Mutating a nanobody against the TraM repressor

The target is TraM, a probable transcriptional repressor. The nanobody's site on it covers two helical stretches and a loop near the end of the chain, mixing hydrophobic side chains with many charged ones.

Target sequence: MNDMGSSEVNDENKEKEARYSVMTKSELEALAVSAIREHRRLLWADQAVYEEWLRASDDPSISGPVLQTLQDEYVARQKRSEAQQEELSDILDALGFVPDVPFDDDN

Starting nanobody: EVQLVESGGGLVQAGGSLRLSCAASGSISNILYLGWYRQAPGKQRVVVASILSKRLIEYSNSVKGRFTISRDNAKNTVYLQMNSLKPEDTAVYYCWLRLRGGPGYWGQGTQVTVSS

In silico complex, binder last:
Amino acid sequence: MNDMGSSEVNDENKEKEARYSVMTKSELEALAVSAIREHRRLLWADQAVYEEWLRASDDPSISGPVLQTLQDEYVARQKRSEAQQEELSDILDALGFVPDVPFDDDN
Amino acid sequence: EVQLVESGGGLVQAGGSLRLSCAASGSISNILYLGWYRQAPGKQRVVVASILSKRLIEYSNSVKGRFTISRDNAKNTVYLQMNSLKPEDTAVYYCWLRLRGGPGYWGQGTQVTVSS
Repeated sequence: MNDMGSSEVNDENKEKEARYSVMTKSELEALAVSAIREHRRLLWADQAVYEEWLRASDDPSISGPVLQTLQDEYVARQKRSEAQQEELSDILDALGFVPDVPFDDDN
Repeated sequence: EVQLVESGGGLVQAGGSLRLSCAASGSISNILYLGWYRQAPGKQRVVVASILSKRLIEYSNSVKGRFTISRDNAKNTVYLQMNSLKPEDTAVYYCWLRLRGGPGYWGQGTQVTVSS
């Protein structure tokens, strides 16, 4: 079937929608649950690295190279987390609702 | 570049309510992630409430049921409604947002003090 070689294949949004459209609701919900858990993990991890950088930036005893290393890590984590948040947003749009996902460490 | 200004903090008695505002200098419709954080004296800054991509709203366990995050795109403003305040909620509250394809930005913070 080669009709799909027309204009629809060139739209990145249509390609993403097509990818999710072949998944069952159960499969898509499982993907959403996994992505929400990853988002939470990254949020806490990124916060710890950001706070380390913030403390170092106020400490006159921290060398320039050490501060740059901390900044590089913070920036790298921001990029990874932004990409993951984008993917999660796309998954939730395809699913149409937000599943209830308990926190792993929640008491 | 986006600038964020928090307001609405102050001194309130335990059990009281406050509404924090975070006004952005530009449109917030392009925001991927926005959140409220707080930093108590001698502690690290931690997330209390967040919105991802207009859909996923999450709260830390310590504020669930008491705090409500919301946004008003027409006013380029994010809110944190804080009810049933406790002395443990005393902190500087910051808003932070991350644009799609761009960096994150912090506000300057607003002090919330809850007296017992």

The effects described here, structures and outcomes alike, come from computer prediction and may not match real binding. Residues are numbered sequentially along each chain, without an antibody numbering scheme. Each step mutates the nanobody and is compared with the parent sequence, the best design up to that point. CDR1, CDR2 and CDR3 are the nanobody's binding loops.

What happens on changing arginine 100 to tyrosine, in CDR3? Predicted binding is stronger, and the mutation is kept. The arginine made a salt bridge to the target's Glu86 and a hydrogen bond to Ser89, whereas the tyrosine lies against Glu82. The nanobody also shifts, bringing its Ser60 onto the target's Phe103 and its Leu52 off Gln85 and Leu88, so the gain may reflect the overall fit.

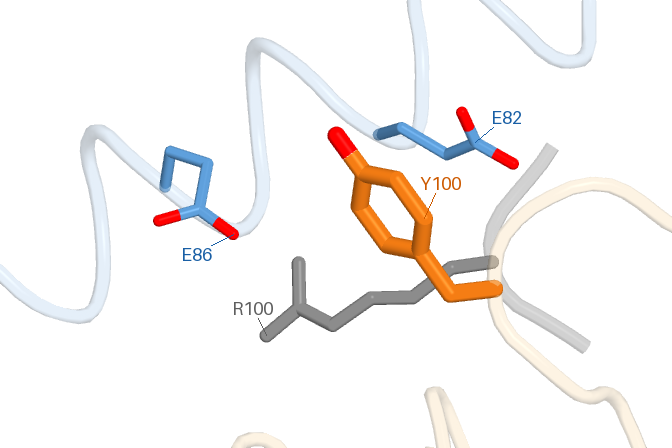
Arginine 100 to tyrosine near the target's Glu82 and Glu86, with the old binder laid onto the new pose, the old side chain gray, the new one orange and target residues blue. The close-ups each come from a single predicted structure, whose polar contacts are dashed; the text follows the consensus of the predictions, so the two can differ.

How does proline 103 to arginine fare in the same loop? It ranks far worse. The proline rested against the target's Tyr50, and with arginine the model finds no reliable binding arrangement. A long, charged chain is probably a poor substitute for a compact ring that also stiffens the loop.

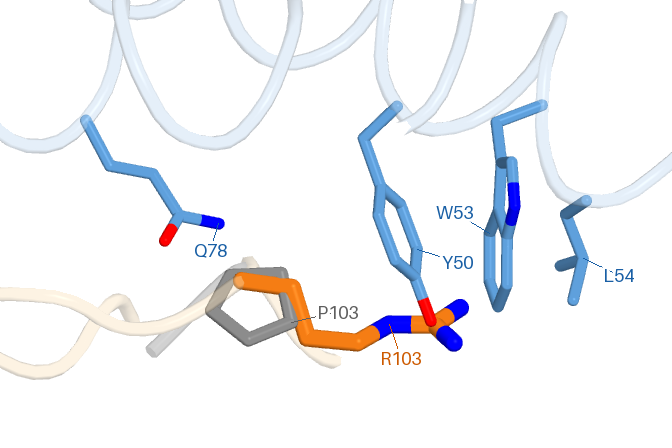
Proline 103 to arginine, overlaid on the earlier pose, with the target's Tyr50, Trp53, Leu54 and Gln78.

What about arginine 55 to glutamate, in CDR2? Predicted affinity falls sharply. The arginine paired with the target's Asp93, and the variant cannot be placed with confidence. Repulsion between the two acidic groups is a plausible cause.

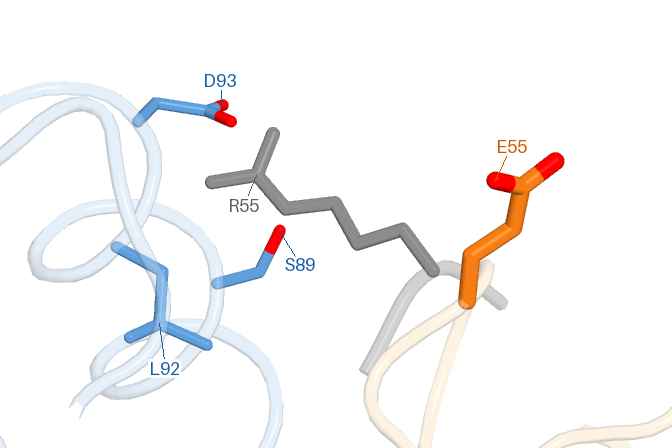
Arginine 55 to glutamate, with the target's Ser89, Leu92 and Asp93.

And arginine 98 to glutamate, in CDR3? This underperforms badly in silico. The parent's salt bridge to the target's Asp46 is no longer possible, and the docking becomes uncertain. Acidic surroundings likely disfavor another negative charge.

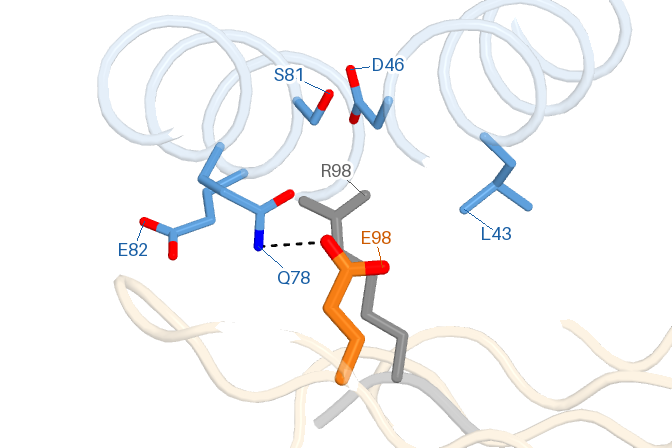
Arginine 98 to glutamate, with the target's Leu43, Asp46, Gln78, Ser81 and Glu82.

What does serine 53 to glycine do in CDR2? It ranks better and joins the parent sequence. The serine only grazed the target's Gln85 and Ser89, the glycine grazes Gln85 alone, and the nanobody's Leu32 comes off Glu82. These contacts do not explain the gain, though glycine may let the loop bend more comfortably.

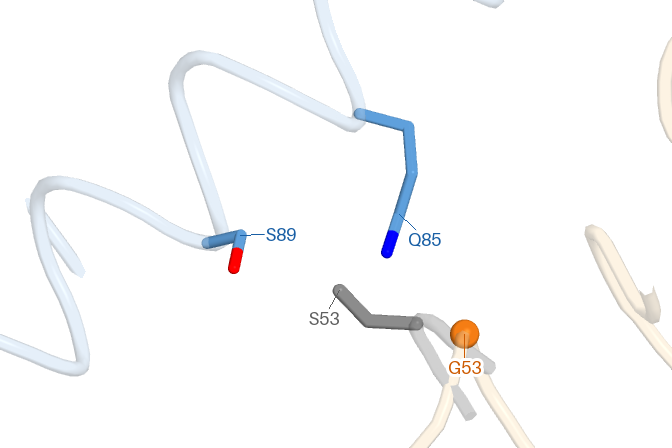
Serine 53 to glycine, with the target's Gln85 and Ser89.

How about glycine 104 to serine, in CDR3? Predicted binding is much weaker. The glycine's backbone made a hydrogen bond to the target's Gln47, and the serine variant has no dependable pose. There may be little room for a side chain here.

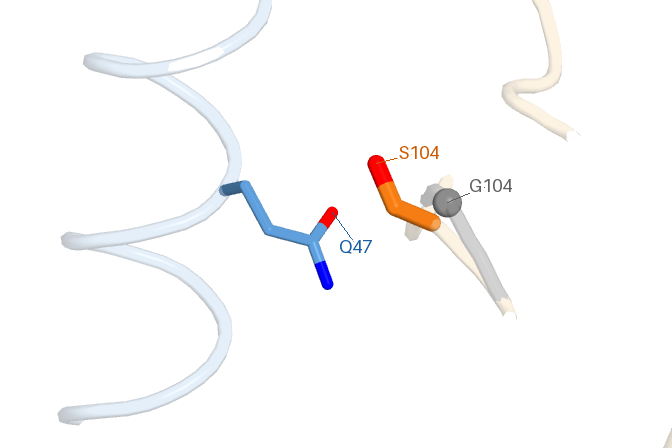
Glycine 104 to serine, overlaid on the earlier pose, with the target's Gln47.

What comes of serine 50 to asparagine, in CDR2? The mutation is predicted to be very harmful. Both residues just brush the target's Phe103, so the contacts offer no clear reason for the loss.

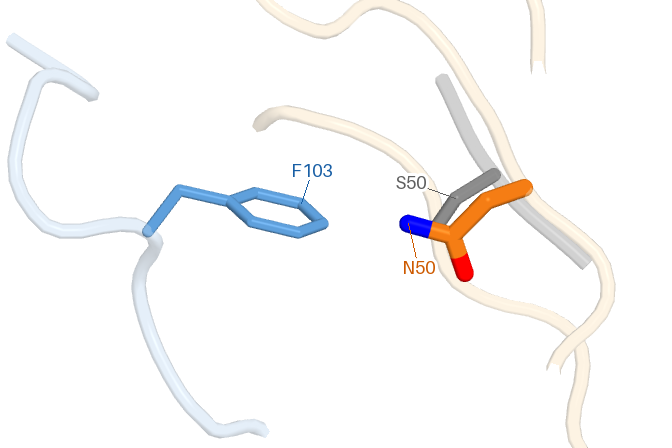
Serine 50 to asparagine, with the target's Phe103.

Where does arginine 55 to asparagine land? It ranks far below the parent sequence. The salt bridge to the target's Asp93 disappears, and the asparagine holds no consistent contact. With this neutral residue, charge repulsion cannot be the explanation, but its shorter reach might matter.

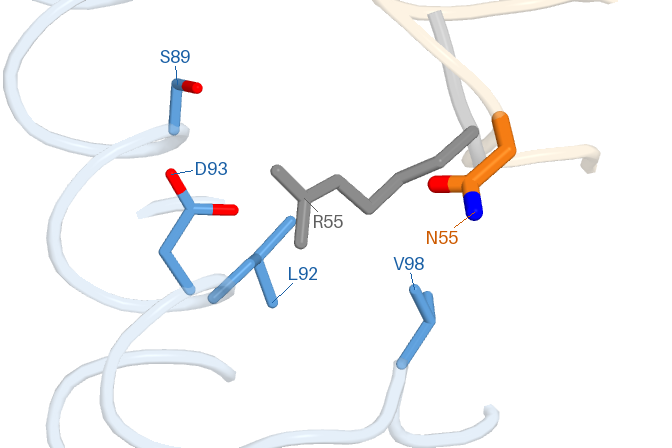
Arginine 55 to asparagine, with the target's Ser89, Leu92, Asp93 and Val98.

Does glycine 104 to alanine make a difference? Yes, predicted affinity drops steeply. The parent's backbone bond to the target's Gln47 gives way to an uncertain complex, as it did with serine. Since even a methyl group does this, the loop probably needs glycine's small size or its unusual backbone angles.

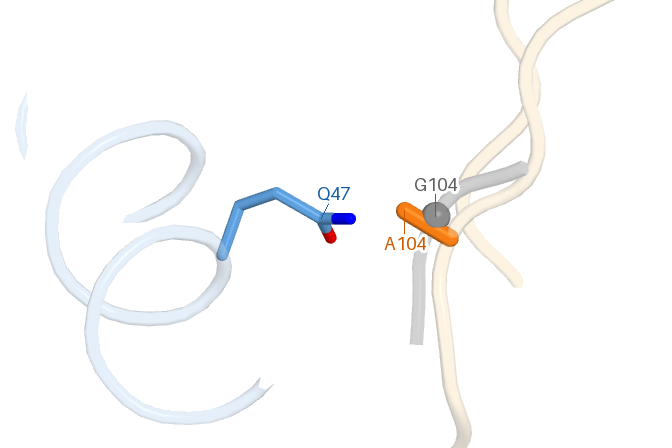
Glycine 104 to alanine, overlaid on the earlier pose, with the target's Gln47.

What is the effect of tyrosine 33 to arginine, in CDR1? The variant ranks far worse. The tyrosine sat against the target's Leu43, while the arginine only skims His39, Leu43 and Gln85. The nanobody moves, and its Tyr37, Glu58 and Trp96 lose their packing on the target's Trp44, Phe103 and Leu43, respectively. The aromatic ring appears to help seat a broad hydrophobic patch.

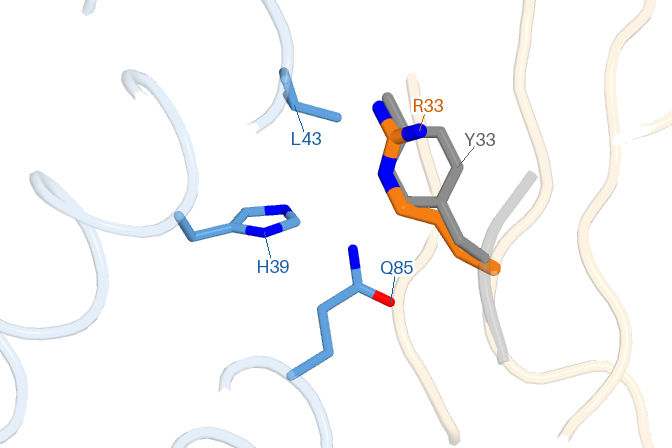
Tyrosine 33 to arginine, with the old binder laid onto the new pose and the target's His39, Leu43 and Gln85.

How does proline 103 to asparagine compare? It underperforms by a wide margin in silico. The model cannot settle on a complex once the proline that met the target's Tyr50 is gone. Asparagine is small and neutral, so arginine's length and charge are unlikely to be the whole problem here.

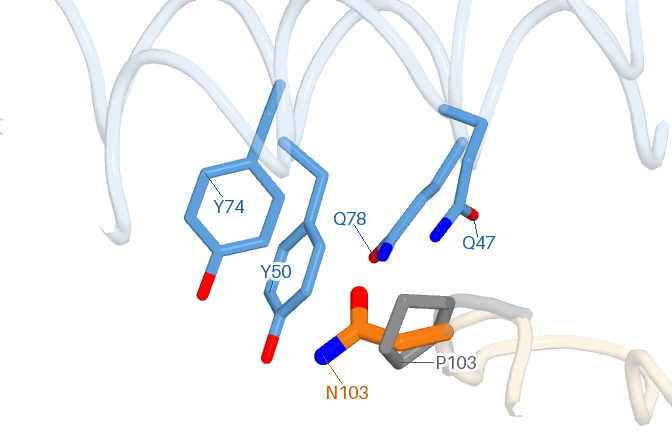
Proline 103 to asparagine, overlaid on the earlier pose, with the target's Gln47, Tyr50, Tyr74 and Gln78.

What about glycine 102 to alanine, just next door? It is predicted to be harmless but no real help, so the glycine stays. Glycine lightly touched the target's Gln78 and Glu82, and alanine lightly touches Gln78. This spot seems to have room for a methyl group.

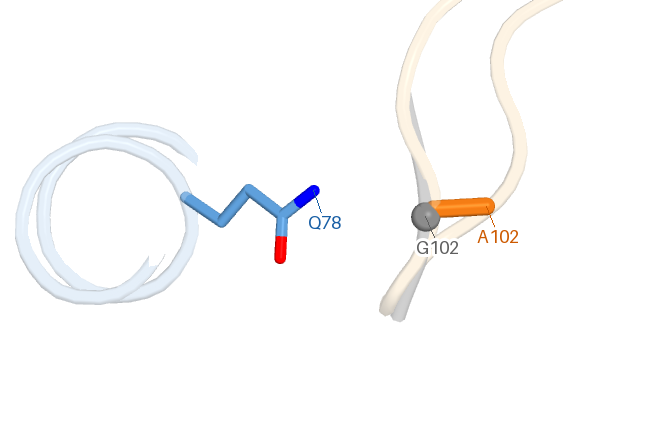
Glycine 102 to alanine, with the target's Gln78.

How does arginine 55 to tyrosine turn out? Predicted binding is weaker. In place of the salt bridge, the tyrosine hydrogen-bonds to the target's Asp93 and lies against it, Leu92 and Val98. The pose shifts, however, and alongside gains elsewhere the nanobody loses packing on the target's Ile36, His39 and Trp44. Those losses may outweigh the attractive local fit.

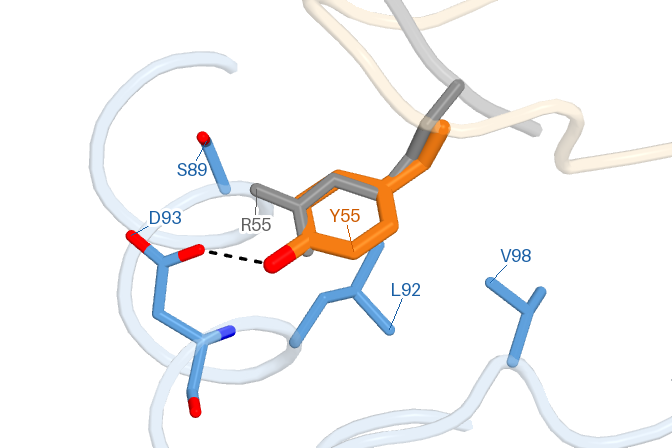
Arginine 55 to tyrosine, with the target's Ser89, Leu92, Asp93 and Val98.

And proline 103 to histidine? It ranks far worse. The proline's packing on the target's Tyr50 is again replaced by an unreliable pose. An aromatic ring is no substitute, which suggests that proline's hold on the backbone matters.

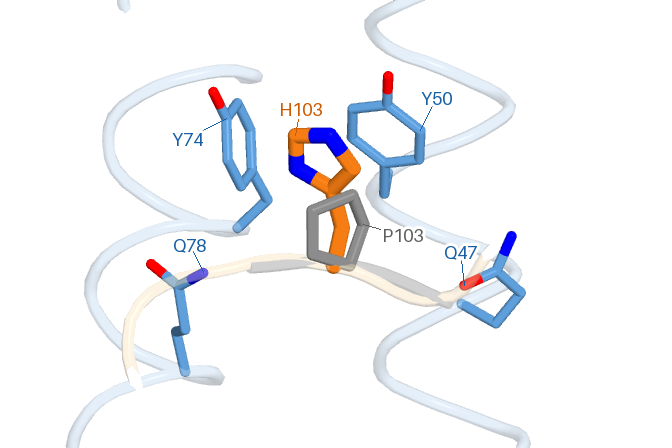
Proline 103 to histidine, with the target's Gln47, Tyr50, Tyr74 and Gln78.

What happens with leucine 32 to tyrosine, in CDR1? It strongly outperforms the parent sequence in silico and is carried forward. Leucine touched the target's His39 and Gln85. Tyrosine lies along Ser81, Glu82 and Gln85 and hydrogen-bonds to the backbone of Ser81, so a ring with a polar tip seems to suit this polar helix face. The nanobody's Leu52 and Tyr100 also gain contacts with Gln85, although its Arg98 packs less closely on Asp46.

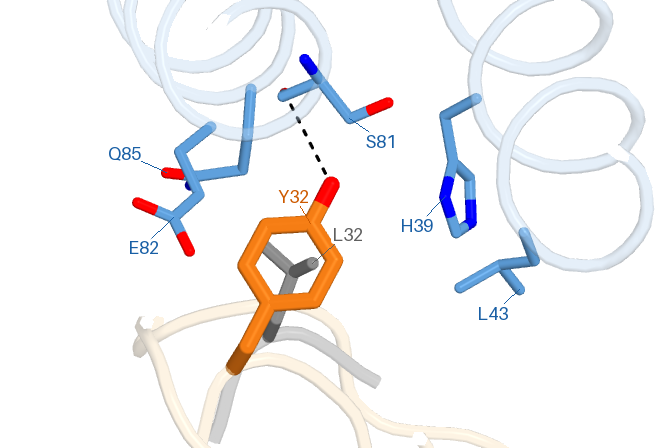
Leucine 32 to tyrosine, with the target's His39, Leu43, Ser81, Glu82 and Gln85.

How does leucine 56 to threonine do, in CDR2? Predicted affinity falls a long way. The leucine nestled among the target's Ile36, Leu92 and Val98, and the threonine variant has no trustworthy placement. Threonine is probably too short and polar to fill this greasy patch.

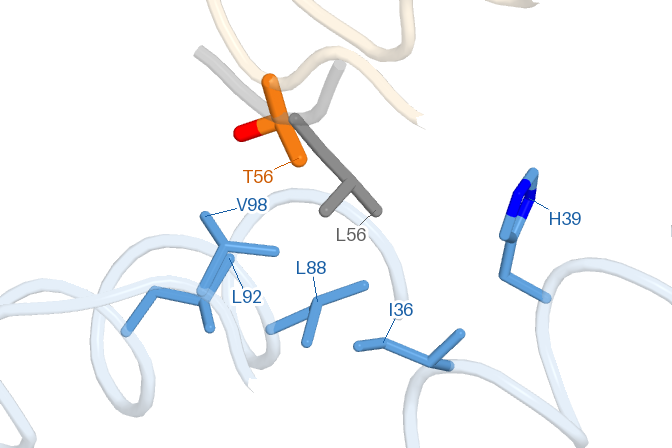
Leucine 56 to threonine, overlaid on the earlier pose, with the target's Ile36, His39, Leu88, Leu92 and Val98.

What does glycine 101 to tyrosine bring to CDR3? It ranks worse. The backbone hydrogen bond to the target's Glu82 survives, and the ring adds packing on that residue. Elsewhere, the nanobody's Arg98 regains packing on Asp46, but its Leu56 slips off Ile36. The added bulk may disturb the wider fit.

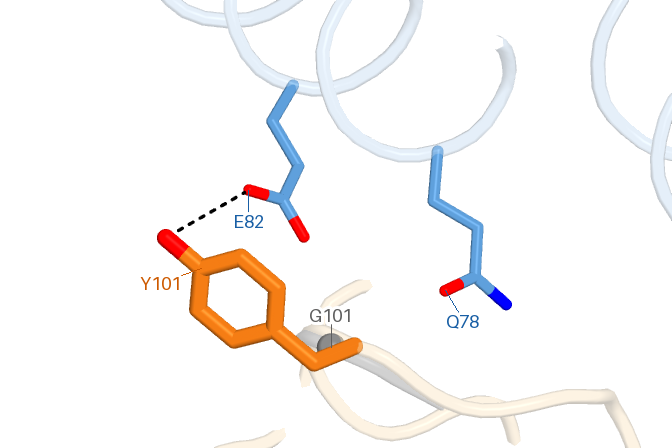
Glycine 101 to tyrosine, with the target's Gln78 and Glu82.

And glycine 101 to arginine? This is predicted to be very harmful. The arginine keeps the backbone bond and adds a salt bridge to the target's Glu82, yet the nanobody's Leu56 loses Leu92. Both replacements add local contacts while loosening Leu56, hinting that glycine lets the loops sit well together.

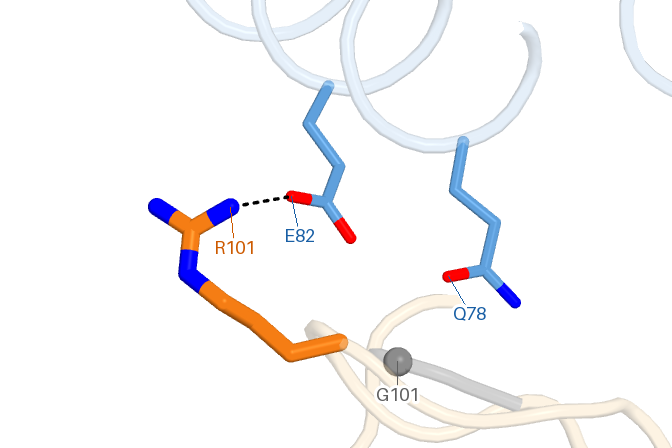
Glycine 101 to arginine, with the target's Gln78 and Glu82.

What follows from arginine 55 to methionine? Predicted binding is about the same, and the arginine is retained. Arginine lay against the target's Leu92 and formed a salt bridge with Asp93. Methionine makes no lasting contact, and the nanobody's Leu56 leaves Ile36. The contacts do not explain this tolerance, but the salt bridge looks dispensable, at least in this parent. A long, flexible chain may be what matters.

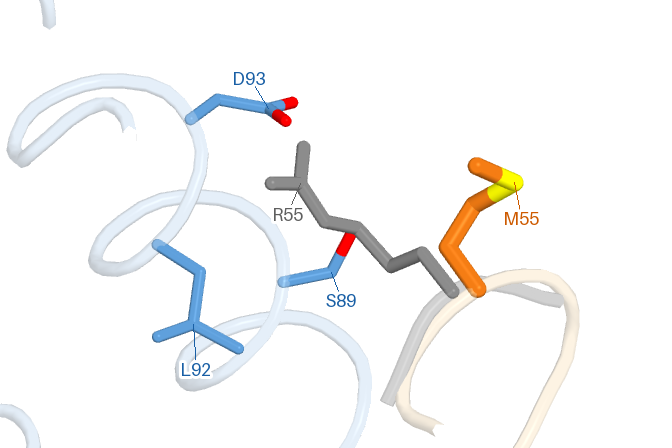
Arginine 55 to methionine, with the target's Ser89, Leu92 and Asp93.

The best design combines leucine 32 to tyrosine, serine 53 to glycine and arginine 100 to tyrosine. It ranks far better than the starting nanobody, and its interface is predicted with confidence.

Final nanobody: EVQLVESGGGLVQAGGSLRLSCAASGSISNIYYLGWYRQAPGKQRVVVASILGKRLIEYSNSVKGRFTISRDNAKNTVYLQMNSLKPEDTAVYYCWLRLYGGPGYWGQGTQVTVSS

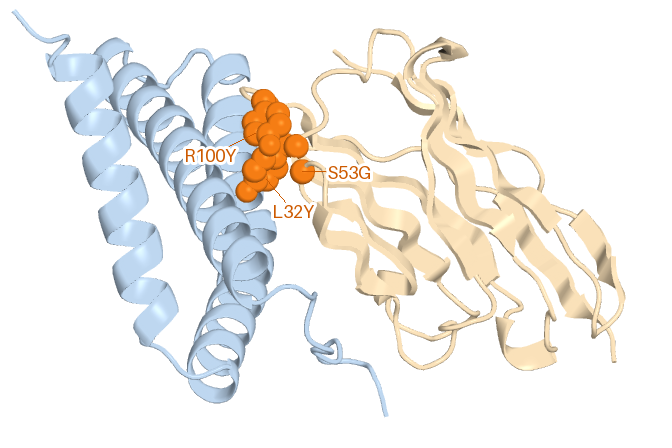
The final complex, with the target pale blue, the nanobody pale orange and side chains that differ from the start as orange spheres.

For this target, the predictions favor tyrosines at nanobody positions 32 and 100, against the polar helix face around the target's Glu82 and Gln85. They also favor covering its hydrophobic patches, with the nanobody's Tyr33 on Leu43, Tyr37 and Trp96 around Trp44, and Leu56 among Ile36, Leu92 and Val98. Arginine suits nanobody position 98, opposite the target's Asp46, while position 55 does best with a long, flexible arginine or methionine.

Loop shape seems just as important. The predictions favor Pro103 in CDR3 against the target's Tyr50, glycine at nanobody positions 53, 101 and 104, and serine over asparagine at 50. They argue against acidic residues facing the target's Asp46 or Asp93, against charged or short polar residues on the hydrophobic patches, and against larger side chains that add a local contact at the expense of packing elsewhere.